Student: How does a binder grip a site where methionine, valine and aromatic side chains lie among charged ones, mostly on strands? It has to cover the greasy patches without burying a charge unpaired. The target is bacterial small ribosomal subunit protein bS6, and the binder is a nanobody.

Target sequence: MRKYELMLILNPELGDAGAATLLAEVKTELEAVGTKIDKEDIWGVKDLAYKINNSKTGYYVLFNLSLEKGDFFAVTNHFNLKKDIWRNMFVRLED

Starting nanobody: EVQLVESGGGLVQAGGSLRLSCVASGIDVDLVYMAWYRQPPGNERDWVATIFGDYIRYADSVKGRFTVSRDNAKNTLYLQMNSLEPEDTATYYCWDFEHRIWGQGTLVTVSS

Predicted structure:
Amino acid sequence: MRKYELMLILNPELGDAGAATLLAEVKTELEAVGTKIDKEDIWGVKDLAYKINNSKTGYYVLFNLSLEKGDFFAVTNHFNLKKDIWRNMFVRLED
Amino acid sequence: EVQLVESGGGLVQAGGSLRLSCVASGIDVDLVYMAWYRQPPGNERDWVATIFGDYIRYADSVKGRFTVSRDNAKNTLYLQMNSLEPEDTATYYCWDFEHRIWGQGTLVTVSS
Repeated sequence: MRKYELMLILNPELGDAGAATLLAEVKTELEAVGTKIDKEDIWGVKDLAYKINNSKTGYYVLFNLSLEKGDFFAVTNHFNLKKDIWRNMFVRLED
Repeated sequence: EVQLVESGGGLVQAGGSLRLSCVASGIDVDLVYMAWYRQPPGNERDWVATIFGDYIRYADSVKGRFTVSRDNAKNTLYLQMNSLEPEDTATYYCWDFEHRIWGQGTLVTVSS
């Protein structure tokens, strides 16, 4: 299995409840393409290096993922269309 | 305008050490999700290490030998490479995941 990290920056105005709802959608989409979620690490609201959507903060979540076959291109495209997912950043780690 | 400039590469004998620098402008290196990658001659770029704030993770092939650090006053990311082996020969790049930008790279050659 290939190992990945996924860092998400979500709209901090969602609050914890709104973020949890959006993350449930994210996890469903990851699992639908065969992704095993090894860890979910919610970092919460943190300072941004520069403004996103006129905000100096974002809601950070880190996932550790495993994927047997394929890639995240389709998932990335779908996440890019979600207005409350401000950034999604996949890193392929050493196998 | 984000720019990344790597430096510090060169020729070193096996067992030696080098420190690479990645000087950033247009971002704060402390608050951006960044990585070091390397590209051995004739091969694809391989992940070396990831850094975001205090979160640091290394590839198994470099763990214990390489250390990532930063100097916020100089807005610079470092890669300290110890116990270098010929297999570490590559062009080393820093990468900004948010802006999807590479530096120019710095060549490290490790001779036996």

Tutor: All structures and binding effects here are computed, not measured. Numbering runs sequentially along each chain and follows no antibody scheme.

Student: The starting design has no reliable placement, so Phe97 in CDR3 has no contacts to go by. True or false: the Phe97Val variant is predicted to bind less tightly than the start.

Tutor: False; it is predicted to bind far more tightly and becomes the parent sequence. Val97 rests against target Met89 and Val91. A compact hydrophobic group probably fits there better than a bulky ring.

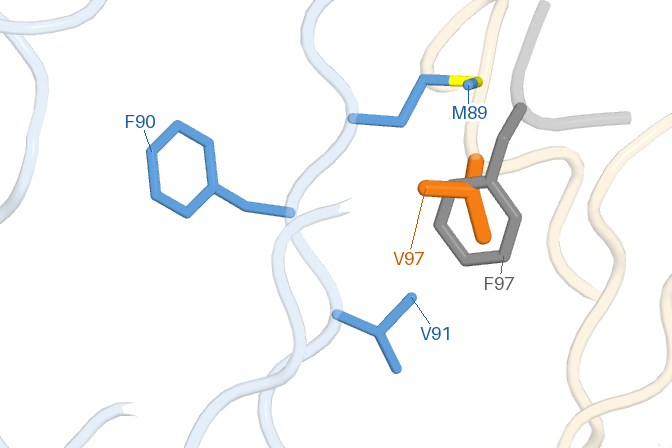
Phe97Val beside target Met89, Phe90 and Val91, with the old side chain gray, the new one orange and target residues blue. Only one of the repeated predictions is pictured each time, with dashes for its possible hydrogen bonds; the description keeps to bonds found in a majority of the models.

Student: Arg57 in CDR2 makes a salt bridge with target Glu5 and a hydrogen bond to target Asn64. Is Arg57Tyr tolerated without loss of affinity?

Tutor: No, predicted affinity falls sharply, and the variant has no dependable pose. Tyrosine can donate a hydrogen bond but lacks the positive charge that probably matters beside Glu5.

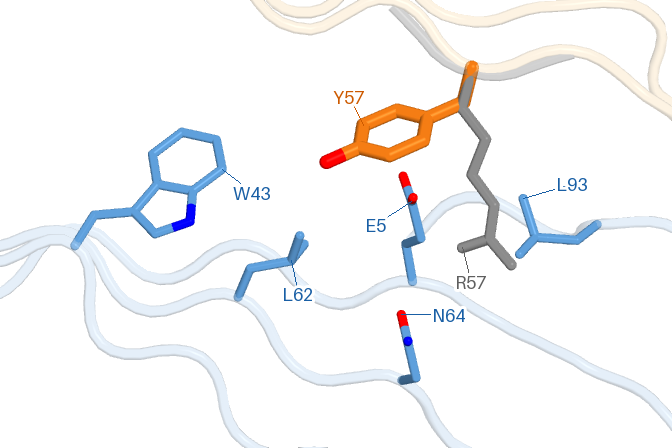
Arg57Tyr laid onto the parent's pose, near target Glu5, Leu62 and Asn64.

Student: Glu98 in CDR3 hydrogen-bonds to target Tyr50 and lies against target Met89. Will the target be bound less tightly after Glu98Ile?

Tutor: Yes, far less tightly in the prediction, with no trustworthy placement. Isoleucine could suit methionine, but it cannot accept a hydrogen bond, which may explain the loss.

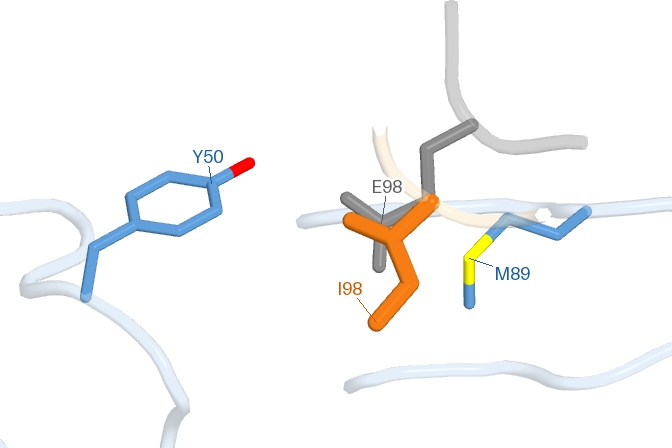
Glu98Ile with target Tyr50 and Met89.

Student: Arg100 in CDR3 only grazes target Thr76 and Asn88. If Arg100Ile were the only difference from the parent sequence, would binding remain the same?

Tutor: Yes, predicted binding is about the same. Ile100 makes no lasting contact, suggesting that this position contributes little. The parent sequence keeps Arg100.

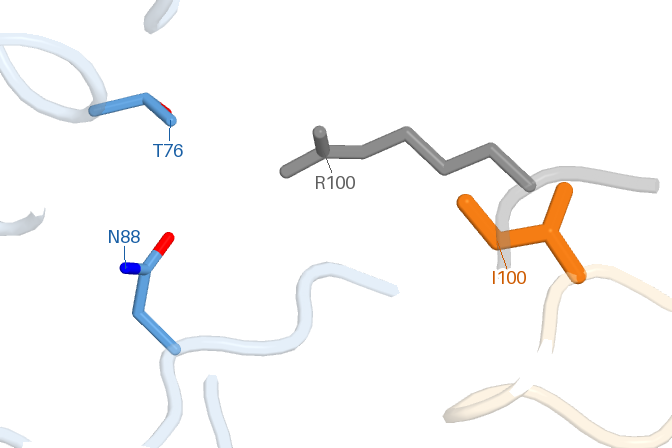
Arg100Ile with target Thr76 and Asn88.

Student: Tyr33 in CDR1 hydrogen-bonds to target Glu5 and covers target Met7, Met89 and Val91. True or false: the Tyr33Thr variant binds less tightly than the parent sequence.

Tutor: True, modelled binding is far weaker, and the pose becomes uncertain. Threonine keeps a hydroxyl but is probably too short to reach Glu5 or cover the hydrophobic patch.

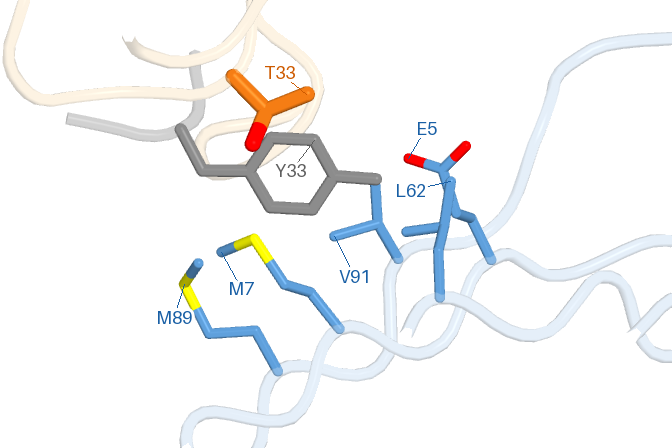
Tyr33Thr with target Glu5, Met7, Met89 and Val91.

Student: Tyr33Ile + Arg100Asn changes that same tyrosine along with the arginine near target Thr76 and Asn88. Is the pair tolerated without loss of affinity?

Tutor: No, much of the predicted affinity is lost, and no new contacts can be assigned. Losing the tyrosine is the likelier cause, given the earlier single replacements, but this variant does not separate the two.

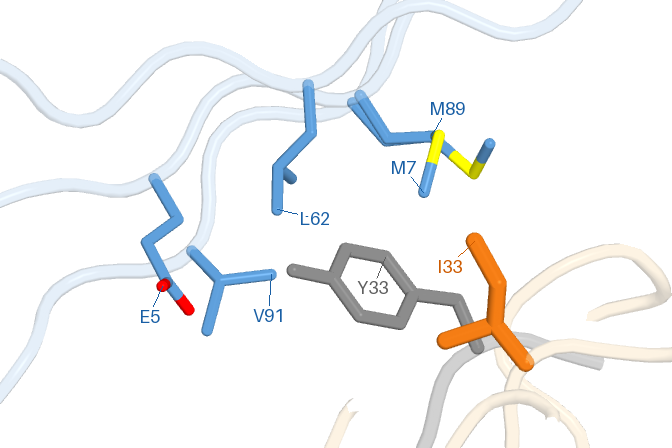
Tyr33Ile with target Glu5, Met7, Met89 and Val91.

Student: Arg57Phe + Arg100Leu removes both the arginine that bonds to target Glu5 and Asn64 and the one at the fringe. Will the target be bound less tightly?

Tutor: Yes, far less tightly by computation, and without a settled pose. The missing salt bridge is a plausible reason, as with Arg57Tyr, although neither replacement is tested alone.

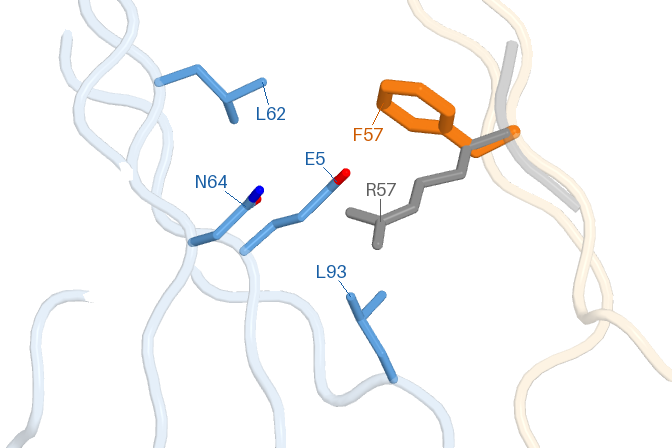
Arg57Phe laid onto the parent's pose, near target Glu5, Leu62 and Asn64.

Student: Tyr55 in CDR2 hydrogen-bonds to target Glu5 and nestles against it and target Trp43 and Leu62. If Tyr55Lys were the only difference, would binding remain the same?

Tutor: No, it is expected to decrease, and the placement becomes unreliable. Lysine could in principle pair with Glu5, but charge apparently does not make up for the ring and its hydroxyl.

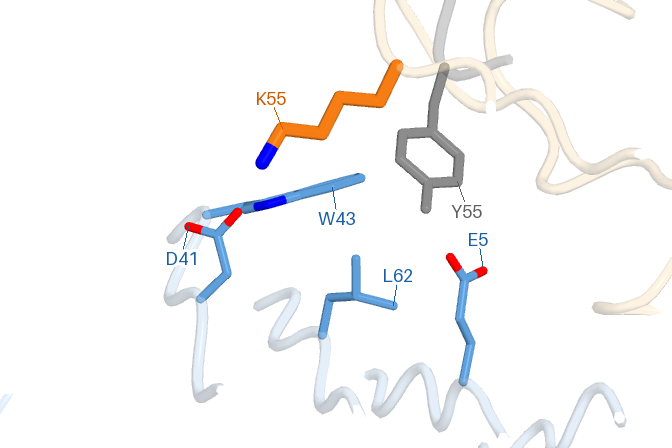
Tyr55Lys with target Glu5, Asp41, Trp43 and Leu62.

Student: Back to the binder's Tyr33, which spans target Glu5 and the methionine patch. True or false: the Tyr33Leu variant binds less tightly than the parent sequence.

Tutor: True, predicted binding is far weaker, with no clear docking position. Hydrophobicity alone seems insufficient, since leucine offers neither a flat ring nor a donor for Glu5.

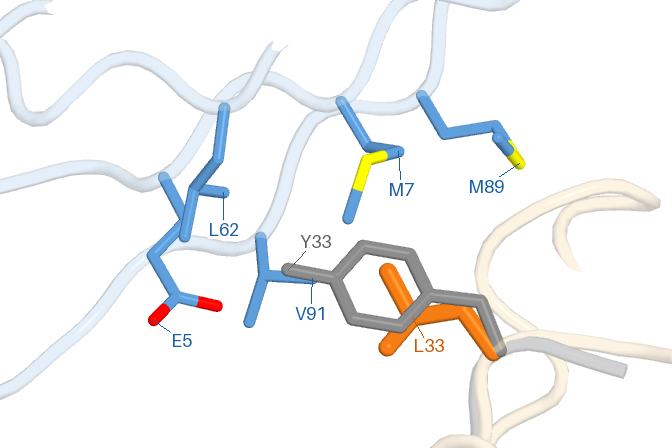
Tyr33Leu laid onto the parent's pose, near target Glu5, Met7, Met89 and Val91.

Student: And the binder's Tyr55, which meets target Glu5, Trp43 and Leu62: is Tyr55Ile tolerated without loss of affinity?

Tutor: No, computed affinity drops, and the pose is again in doubt. Both lysine and isoleucine fall short, so the site probably favors aromatic packing and a hydrogen bond from one side chain.

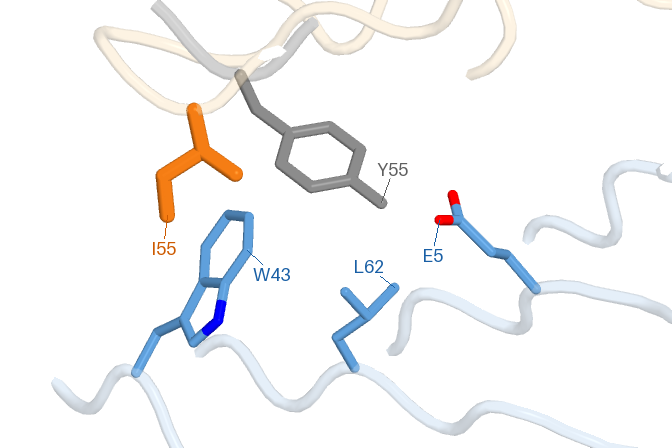
Tyr55Ile with target Glu5, Trp43 and Leu62.

Student: Ala59 in CDR2 just brushes target Glu94. Will the target be bound less tightly after Ala59Gly?

Tutor: No, about equally tightly in the prediction. Glycine keeps the same faint contact, so the methyl group seems to add little. Ala59 stays in the parent sequence.

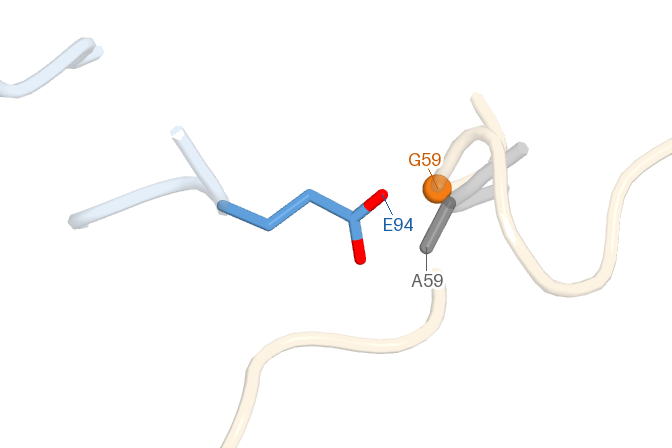
Ala59Gly with target Glu94.

Student: Glu98Lys reverses the charge of the binder residue that meets target Tyr50 and Met89. If that were the only difference, would binding remain the same?

Tutor: No, modelled binding decreases greatly, and no credible pose emerges. Like isoleucine, lysine cannot accept a hydrogen bond from Tyr50, and nearby target Arg87 may also repel it.

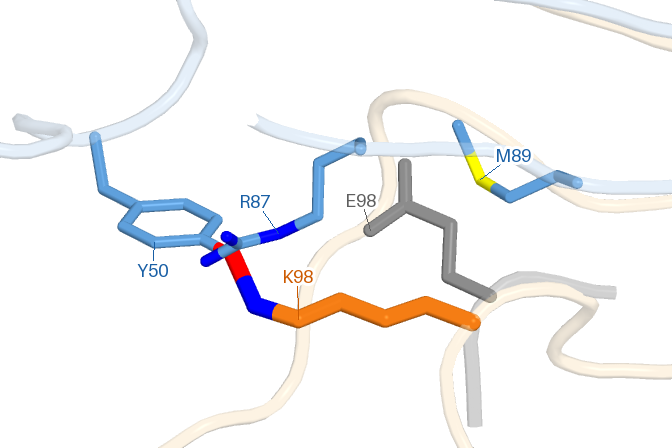
Glu98Lys with target Tyr50, Arg87 and Met89.

Student: Val32 in CDR1 has no consistent contact with the target. True or false: the Val32Trp variant binds less tightly than the parent sequence.

Tutor: False; it is predicted to bind more tightly, so Trp32 joins Val97 in the parent sequence. The tryptophan has no consistent target contact in this variant either, which leaves the gain unexplained.

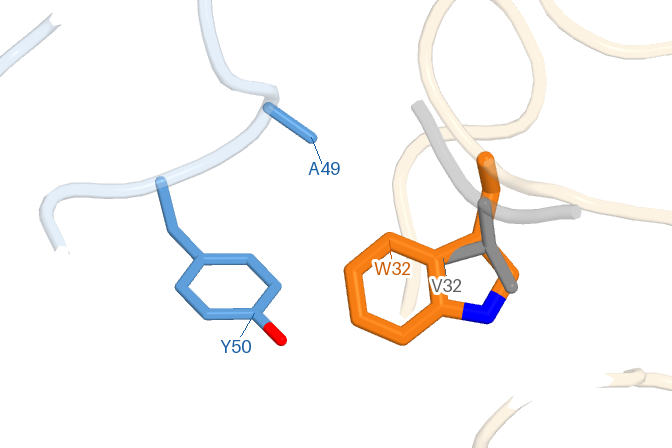
Val32Trp with target Ala49 and Tyr50.

Student: Tyr33Asn puts an amide where the binder's tyrosine meets target Glu5, Met7, Met89 and Val91. Is it tolerated without loss of affinity?

Tutor: No, predicted affinity falls steeply, and the binder cannot be placed with confidence. Asparagine can donate hydrogen bonds, but like threonine, isoleucine and leucine, it probably cannot span both Glu5 and the hydrophobic patch.

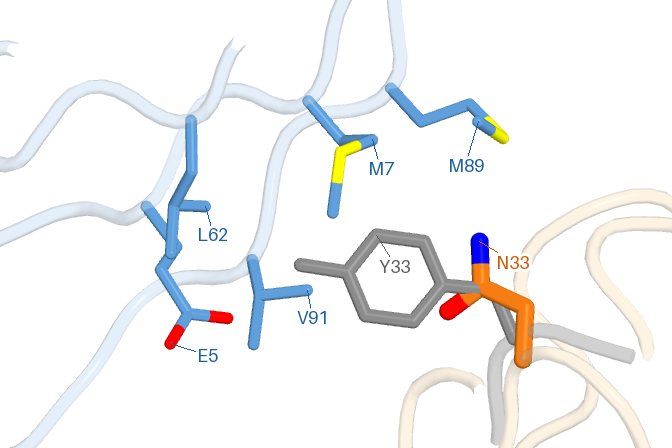
Tyr33Asn laid onto the parent's pose, near target Glu5, Met7, Met89 and Val91.

Student: The binder's Ala59 still makes only glancing contact with target Glu94. Will the target be bound less tightly after Ala59Val?

Tutor: Yes, less tightly in the prediction. Val59 still skims Glu94, but the binder's framework Trp47 loses its packing against that residue. The branched side chain may disturb its neighbors in a way that alanine and glycine do not.

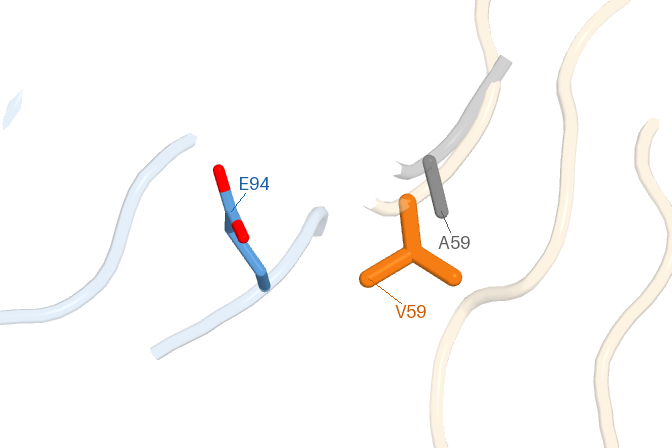
Ala59Val with target Glu94.

Student: In CDR1, Asp30 has no stable target contact, and Leu31 leans on target Ala49. If Asp30Glu + Leu31Val were the only difference from the parent sequence, would binding remain the same?

Tutor: No, it is predicted to increase greatly, and both replacements are kept. Glu30 makes no stable contact, Val31 still leans on Ala49, and elsewhere the binder's framework Glu44 gains a salt bridge with target Arg92. The nanobody may sit a little differently, but neither replacement can be credited alone.

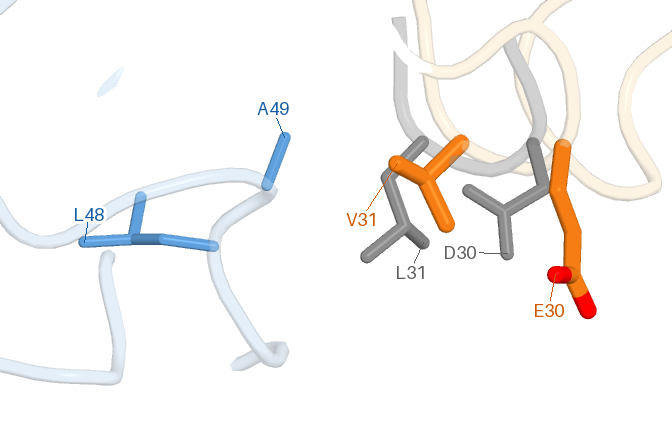
Asp30Glu + Leu31Val with target Leu48 and Ala49.

Student: Which design comes out best overall?

Tutor: The one carrying Asp30Glu + Leu31Val + Val32Trp + Phe97Val. It is predicted to bind far better than the start, with a confidently modelled interface.

Final nanobody: EVQLVESGGGLVQAGGSLRLSCVASGIDVEVWYMAWYRQPPGNERDWVATIFGDYIRYADSVKGRFTVSRDNAKNTLYLQMNSLEPEDTATYYCWDVEHRIWGQGTLVTVSS

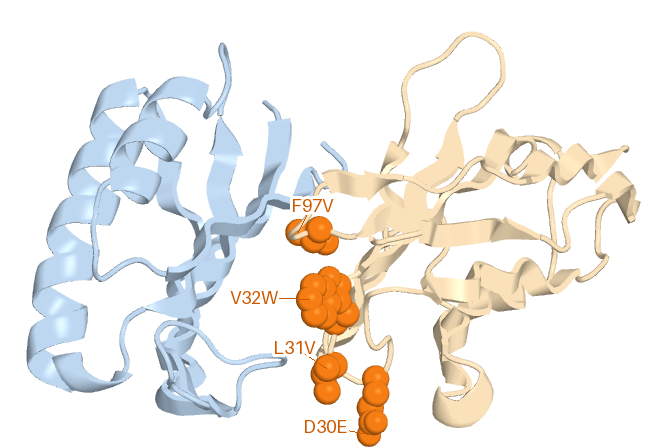
The whole final complex, with the target pale blue, the binder pale orange and the side chains that differ from the start as orange spheres.

Student: So what does this target want from a binder?

Tutor: The predictions favor hydrophobic cover combined with well-placed polar partners. Target Glu5 takes hydrogen bonds from the binder's Tyr33 and Tyr55 and a salt bridge from its Arg57. Those tyrosines, with the binder's Phe52 and compact Val97, cover target Met7, Trp43, Tyr60, Leu62, Met89 and Val91. An acidic side chain suits binder position 98, which in the final model hydrogen-bonds to target Tyr50 and pairs with target Arg87.

Around this core, the binder's Val31 and Trp32 both touch target Ala49 in the final model, and Trp32 also reaches target Tyr50. The framework takes part too: Tyr37 bonds to the backbone of target Arg92, Glu44 pairs with its side chain, and Trp47 lies against target Leu93 and Glu94. The binder's Asp60 makes a backbone hydrogen bond to Glu94, despite their like charges.

The predictions disfavor trading either tyrosine at binder positions 33 and 55 for the nonaromatic residues tried, removing the positive charge at 57, and removing or reversing the negative charge at 98. They also favor valine over phenylalanine at 97 and a small residue at 59, while position 100 appears to leave more freedom.